# Designing a minibinder for a manganese transport regulator

The target was the manganese transport regulator from Chloroflexota.

Target sequence: MHIKTSQATEDYLKAIYTITRKTDRASTNDIATRMGVSPASATGMVQKLASAQPPLLQYEKHRGAALTQKGEQIALEIIRHHRLLETFLHEKLGYTWDEVHEEADQLEHVISEELEERIARALGDPHYDPHGDPIPNREFHLPHQSSMSVAELQPGDQAVVVRINTDNPDLLRYLTSIGLSLQSRIRVINVSPYDDITSLIIDGKDGSRILGSRITDKIFVDLHPKQMLRS

Starting binder, 79 residues: GREEILRIVRNYIDEMKYLLEHDHSLSPEDRIKAKTYYTLFKMWYWFFENVEDSELQSYIRLYRGYEAKAEKFLRRIQQ

In silico complex, binder last:
Amino acid sequence: MHIKTSQATEDYLKAIYTITRKTDRASTNDIATRMGVSPASATGMVQKLASAQPPLLQYEKHRGAALTQKGEQIALEIIRHHRLLETFLHEKLGYTWDEVHEEADQLEHVISEELEERIARALGDPHYDPHGDPIPNREFHLPHQSSMSVAELQPGDQAVVVRINTDNPDLLRYLTSIGLSLQSRIRVINVSPYDDITSLIIDGKDGSRILGSRITDKIFVDLHPKQMLRS
Amino acid sequence: GREEILRIVRNYIDEMKYLLEHDHSLSPEDRIKAKTYYTLFKMWYWFFENVEDSELQSYIRLYRGYEAKAEKFLRRIQQ
Repeated sequence: MHIKTSQATEDYLKAIYTITRKTDRASTNDIATRMGVSPASATGMVQKLASAQPPLLQYEKHRGAALTQKGEQIALEIIRHHRLLETFLHEKLGYTWDEVHEEADQLEHVISEELEERIARALGDPHYDPHGDPIPNREFHLPHQSSMSVAELQPGDQAVVVRINTDNPDLLRYLTSIGLSLQSRIRVINVSPYDDITSLIIDGKDGSRILGSRITDKIFVDLHPKQMLRS
Repeated sequence: GREEILRIVRNYIDEMKYLLEHDHSLSPEDRIKAKTYYTLFKMWYWFFENVEDSELQSYIRLYRGYEAKAEKFLRRIQQ
């Protein structure tokens, strides 16, 4: 059930959920960076949400914010709306993976529960969106999500791209231009430890591609079966 | 139900029509709103284009009258 909350509240809860997947608590600086607001604005909103009835997050100065159960439920509801919308726009309305994020951002706060349910059924209850991000199910359980990025690979490793962790349309268009998409097969040729630069072959095509850590940190993979035995 | 769907569809058509008639005076916020309404209507259109409901089909025909104008308008506001 969607509780009537402001768009700003929902955006903050979604951001905090995302940050706390990697850490126990989200610092106000990290929240501010993700939201594109000043640290003062982020602190003010965090304090407001912690003081809500019921509270949507727990906040301690110097320790950061964590979602309450209620805050997490709201965040996952909006994440589900967003990822279902992206998938529908991509699969049924012809949007490309670089176009869907901005559109879904505008729509996620305003779609009806009836439209969401029709979308989910029309898509066959998908588990992953066009970027490979997991879609919470109706019980708000998430399917498996790879935690291994290209930046962690070694020369000779082979892997399959399963997720791109970015909403930057320019980066997604760039990845398309070099032939990198979900399910691309990659082979790491070289890793420069001083520059954090990875050279790789995509789908066996001529010419290696050279990517820095800012990009390779966002590309998530499943190792080829032989490579899985090494870990 | 059916009555809620028809109300939603009519609302999107009315809002898009208003925005198209005033497109040169729209704020950036109103332009985003217009794109949002058009996208929502496209999503509902996908679901009901084959529905055998005469009233819903009349709304579909009304939408088709605006479709080309709305697409041209949206391309302008995205640039």

All structures and binding effects described here were computed rather than measured.

## Helix 2 and the target surface around F88

The first variant changed M to W at binder position 43, in helix 2, where methionine lay against target L85, F88 and I119. The substitution seemed to hurt predicted binding badly, so the starting design remained the reference, the best design so far. The variant could not be placed reliably on the target, perhaps because tryptophan's rigid rings needed more room than flexible methionine.

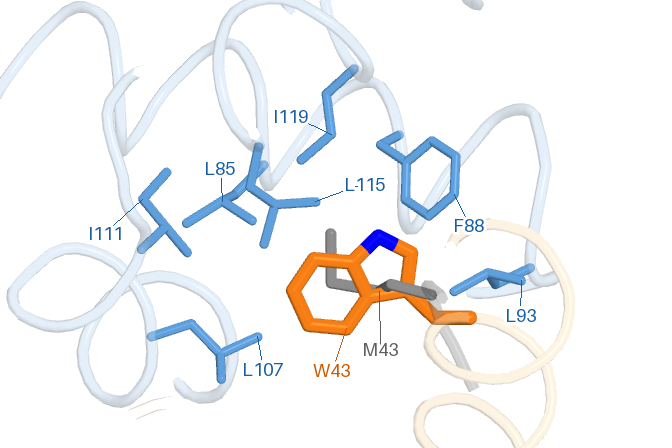
M to W at position 43, with the old side chain gray, the new one orange and target residues, including L85, F88 and I119, blue. Here and below, any dashes link polar atoms that lie close in one sampled model; only those that persist from model to model count as bonds in the text.

Next came M to Y at position 43 with W to M at position 46, where tryptophan touched target F88, K92 and A122. As I read the prediction, this was a large loss for binding. No dependable complex emerged. Crowding at 43 and lost ring surface at 46 were both plausible causes.

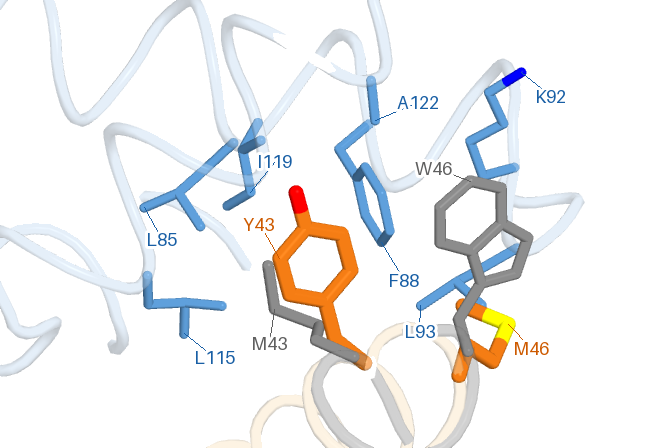
M to Y at position 43 and W to M at position 46, overlaid on the earlier pose near target F88, K92 and I119.

Another variant paired M to I at position 43 with S to D at position 54, a helix 3 site without lasting target contact. Predicted affinity went up, and both substitutions entered the new reference. I43 met target F88, L115 and I119, while binder I5 lost contact with target E114. D54 stayed off the interface, so compact, branched isoleucine was the likelier contributor, though neither substitution was tested alone.

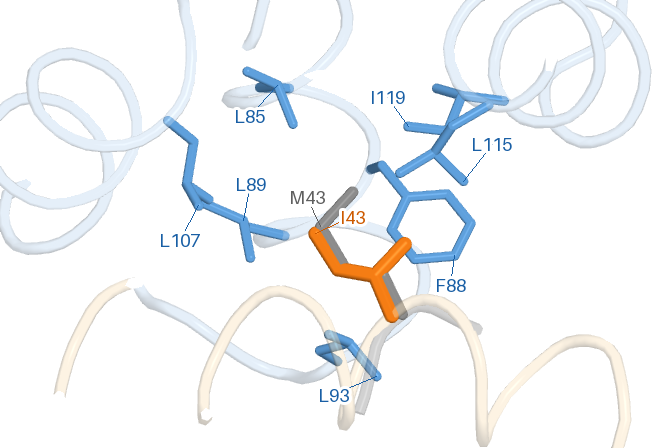
M to I at position 43, among target F88, L115 and I119.

K to R at position 35 was then combined with I to Y at position 43. K35 had formed a salt bridge with target E103, and I43 had sat in the hydrophobic patch. Modelled affinity sank far below the reference, with no trustworthy binding arrangement. Arginine preserved the positive charge, so suspicion fell on another bulky ring at 43.

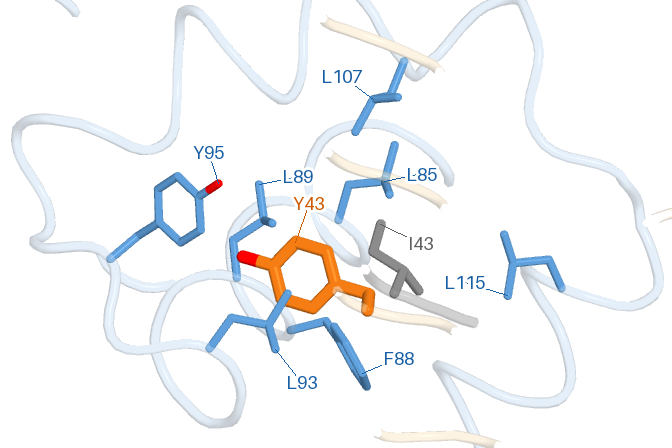
I to Y at position 43, overlaid on the earlier pose near target L85, F88 and L115.

The next variant changed L to T at position 40, beside target L107, and W to L at position 46, which spanned target F88, K92, L93 and A122. Its computed effect was to reduce binding. T40 only grazed target L107 and V110, and L46 kept just F88 and K92. The binder shifted, bringing helix 3 to target R118 but breaking the hydrogen bond from binder K42 to target Y95. Leucine's shorter reach at 46 may have contributed.

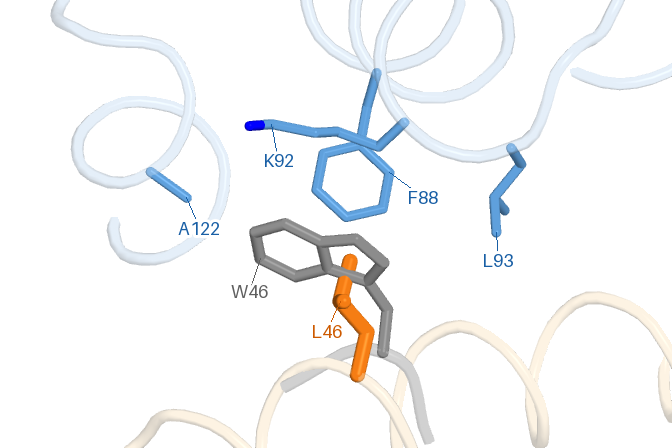
W to L at position 46, beside target F88, K92, L93 and A122.

I to M at position 43 came with F to K at position 47. Both old residues touched target F88, L115 and I119, and F47 also reached R118 and A122. Carrying this pair, the binder was predicted to be severely impaired, and its placement became uncertain. Methionine had been tolerated at the start, which pointed to the cost of burying lysine's charge near target R118.

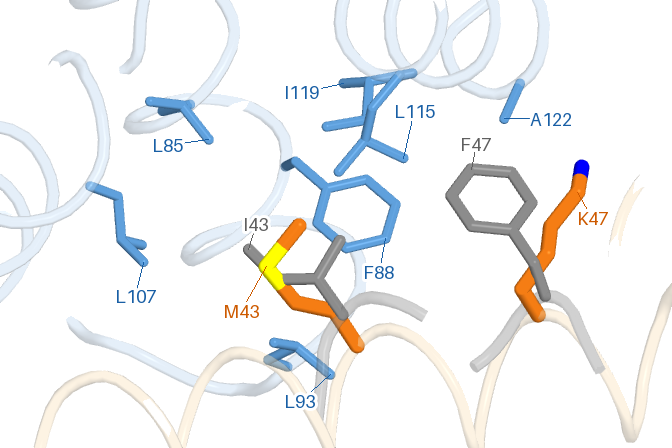
I to M at position 43 and F to K at position 47, with target F88, L115, I119 and A122.

The same hydrophobic pair was then changed from I to V at position 43 and F to W at position 47. This appeared to do great harm to modelled binding. No convincing complex formed. Valine may have left a gap, tryptophan may have been too large, or both.

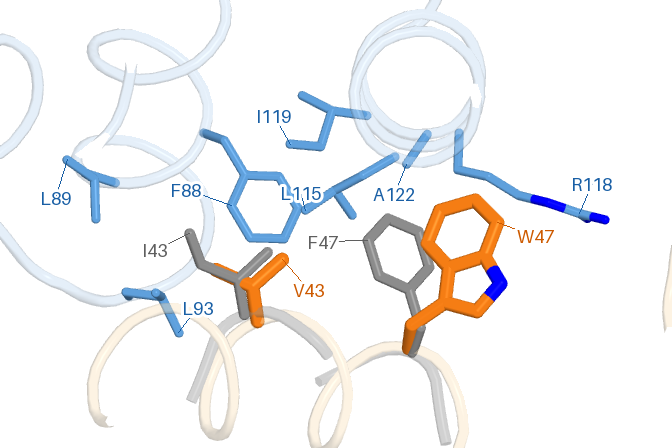
I to V at position 43 and F to W at position 47, with target F88, L115, R118 and I119.

## Around target Q106, L107 and E114

One variant combined E to R at position 4, in helix 1, with I to N at position 32, in helix 2. E4 had sat near the similarly charged target E114, and I32 had rested on target Q106. By my reading, the pair was a non-event for predicted binding, and neither was kept. R4 made a salt bridge with target E114, while N32 scarcely reached Q106. The effects may have cancelled, or both sites may have mattered little.

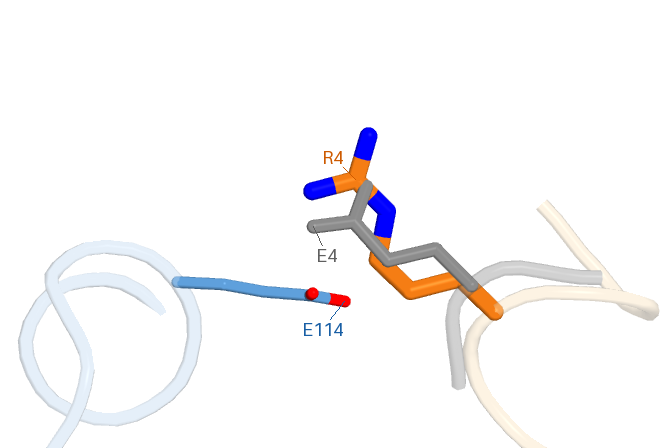
E to R at position 4, opposite target E114.

L to S at position 40 replaced the leucine that leaned on target L107. Predicted affinity went sharply up, making this the reference. S40 hardly met L107, and binder I43 lost target L115 and I119. However, helix 3 engaged: binder S58 hydrogen-bonded to target R118, Y59 lay against that arginine, and L62 met target E114. Binder E4 also no longer sat near that glutamate. The smaller side chain probably let the binder settle differently, a reminder that a substitution can act well beyond its neighbours.

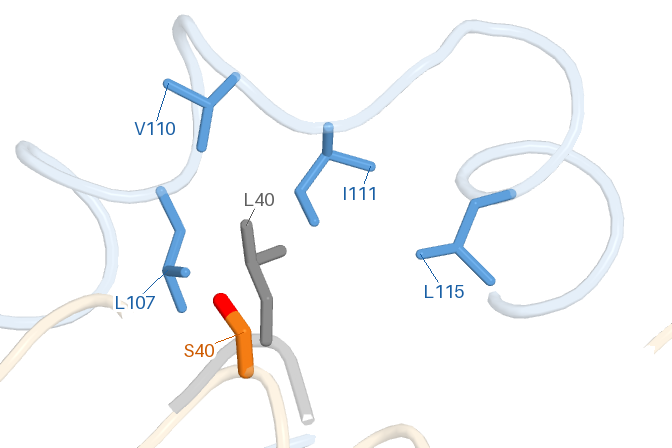
L to S at position 40, near target L107, V110, I111 and L115.

## The aromatic residues near target R118

I to K at position 32, beside target Q106, was tried with F to V at position 47, whose ring lay between target F88 and R118. Expected affinity fell far below the reference. K32 still touched Q106, but V47 merely brushed target L115. Valine was probably too small to cover the surface that phenylalanine had filled.

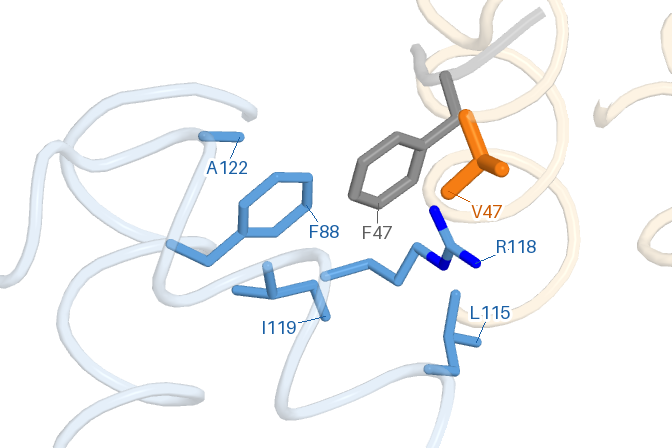
F to V at position 47, with target F88, L115, R118, I119 and A122.

Y to L at position 59 exchanged the helix 3 ring that rested on target R118. What it did to predicted binding was reduce it greatly. L59 made no persistent contact, binder S58 lost its hydrogen bond to R118, and binder L62 left target E114, although I43 regained target L115. A flat ring suits arginine's flat charged group, and that pairing may have held helix 3 in place.

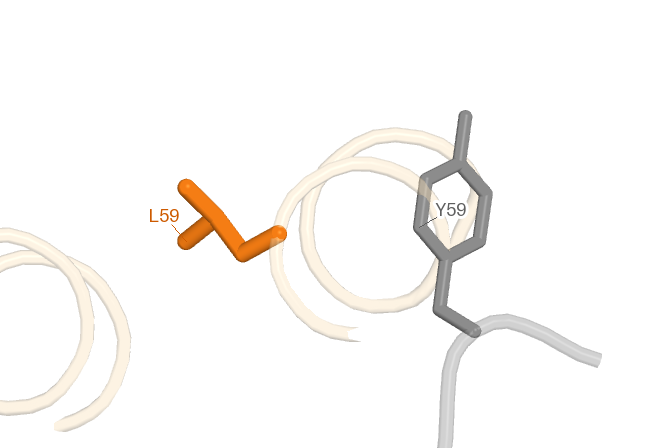
Y to L at position 59, with the old binder overlaid on the new pose and no target residue near enough to draw.

F to Q at position 47 together with Y to L at position 59 replaced both rings touching target R118. With these substitutions, the binder was heavily impaired in computed binding. Q47 kept only target L115. This time L59 reached R118, binder E55 formed a salt bridge with it, and binder T36 met target Q106. Those contacts apparently could not replace the rings, though glutamine's share was unclear because the substitution at 59 was damaging alone.

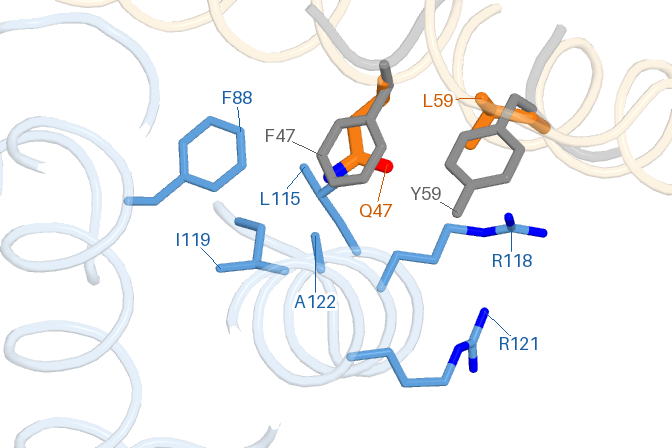
F to Q at position 47 and Y to L at position 59, near target F88, L115 and R118.

## Polar contacts and their hydrophobic neighbours

The following variant changed K to N at position 35, the salt-bridge partner of target E103, and S to L at position 40, which had only skimmed target L107. The pair seemed to help predicted binding and became the reference. N35 hydrogen-bonded to target E103 and Q106, and L40 again lay against L107. Binder T36 gained a hydrogen bond to target Q106 and contact with L107, and binder Y66 bonded to the backbone of target S112, while F47 lost target L115.

With leucine restored, this design differed from the earlier L40 reference only at 35, so asparagine was the favourable substitution in that setting. Its short amide, able to donate and accept hydrogen bonds, may have allowed a closer fit. Whether leucine or serine better accompanied it went untested.

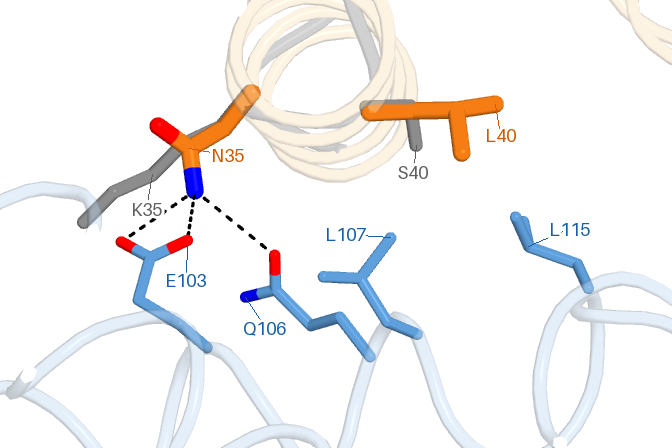
K to N at position 35 and S to L at position 40, with target E103, Q106, L107 and L115.

S to D at position 58 altered the serine that hydrogen-bonded to target R118. I saw essentially no change in predicted binding, and serine stayed. D58 formed a salt bridge with R118, but the added attraction may have been offset by the cost of drawing a charge out of water.

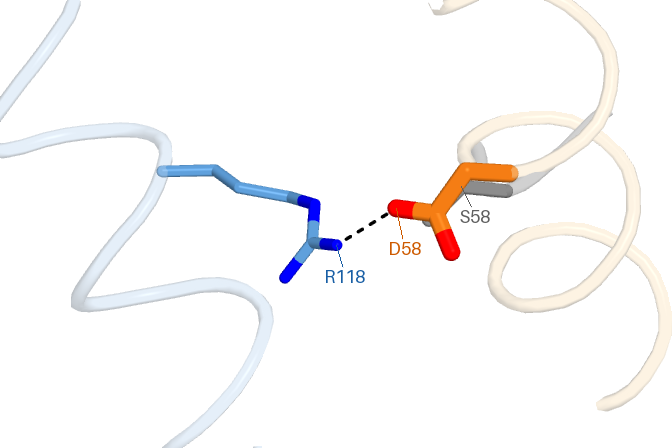
S to D at position 58, beside target R118.

T to A at position 36, which contacted target Q106 and L107, was paired with Y to L at position 59, against target R118. The variant's modelled affinity dropped far below the reference. A36 made only glancing contact, L59 disengaged, and binder S58 and L62 lost contacts too, despite gains by binder I43 and W44. This resembled the earlier loss of Y59 alone, so the importance of threonine remained uncertain.

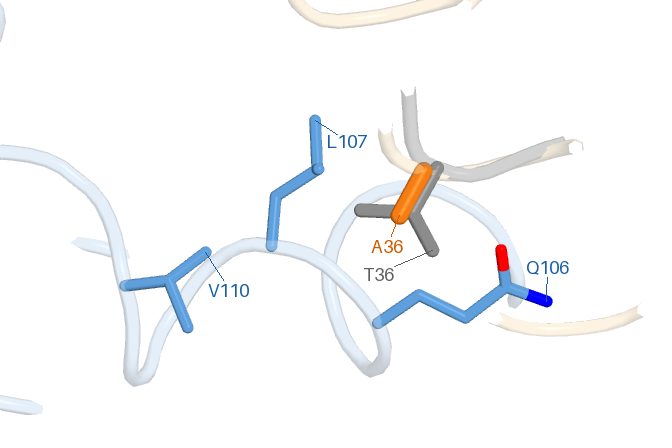
T to A at position 36, near target Q106, L107 and V110.

L to Y at position 40, next to target L107, came with I to P at position 43, which by then touched target F88 and L89. The predicted effect was a steep reduction in binding, and no reliable placement was found. Proline probably disrupted helix 2, since it cannot donate a backbone hydrogen bond, and tyrosine may have added crowding.

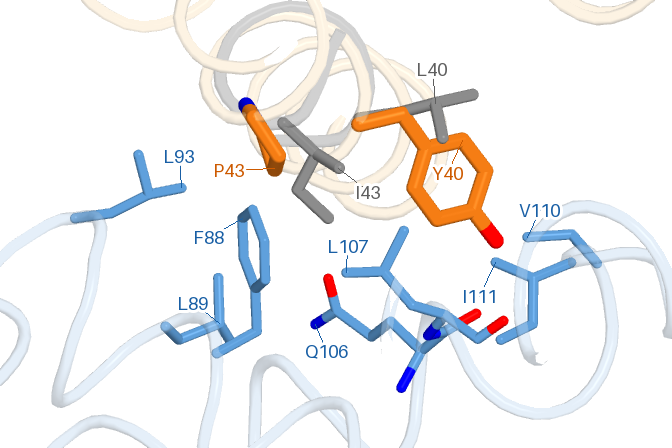
L to Y at position 40 and I to P at position 43, overlaid on the earlier pose near target F88, L89 and L107.

## The whole interface

The best design carried K to N at position 35, M to I at position 43 and S to D at position 54. It was predicted to bind far better than the start, with a confidently modelled interface.

Final sequence: GREEILRIVRNYIDEMKYLLEHDHSLSPEDRIKANTYYTLFKIWYWFFENVEDDELQSYIRLYRGYEAKAEKFLRRIQQ

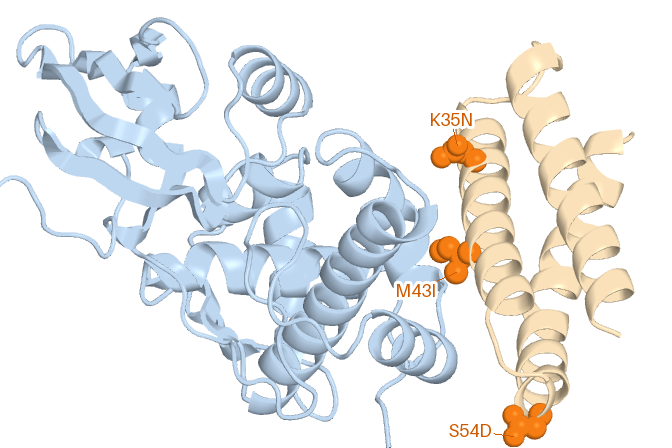
The final complex, with the target pale blue, the binder pale orange and side chains that differ from the start as orange spheres.

The predictions favored a hydrophobic face on binder helix 2 against the patch around target F88: compact isoleucine at 43, broad tryptophan at 46 and phenylalanine at 47. On helix 3, they favored tyrosine at 59 against target R118, supported by L62 and by serine or aspartate at 58.

Around that core, the preferred design offered hydrogen bonds: binder N35, T36 and T39 to target E103 and Q106, binder K42 to target Y95, and binder Y66 to target S112. Position 40 had no single answer, since serine was much better alongside K35, yet leucine served well alongside N35.

The predictions argued against aromatic rings or proline at 43, smaller residues at 46, small or polar replacements at 47, and leucine at 59. Of these, only tryptophan at 43 and leucine at 59 were tested alone. Variants that added salt bridges at 4 or 58 brought no clear predicted gain.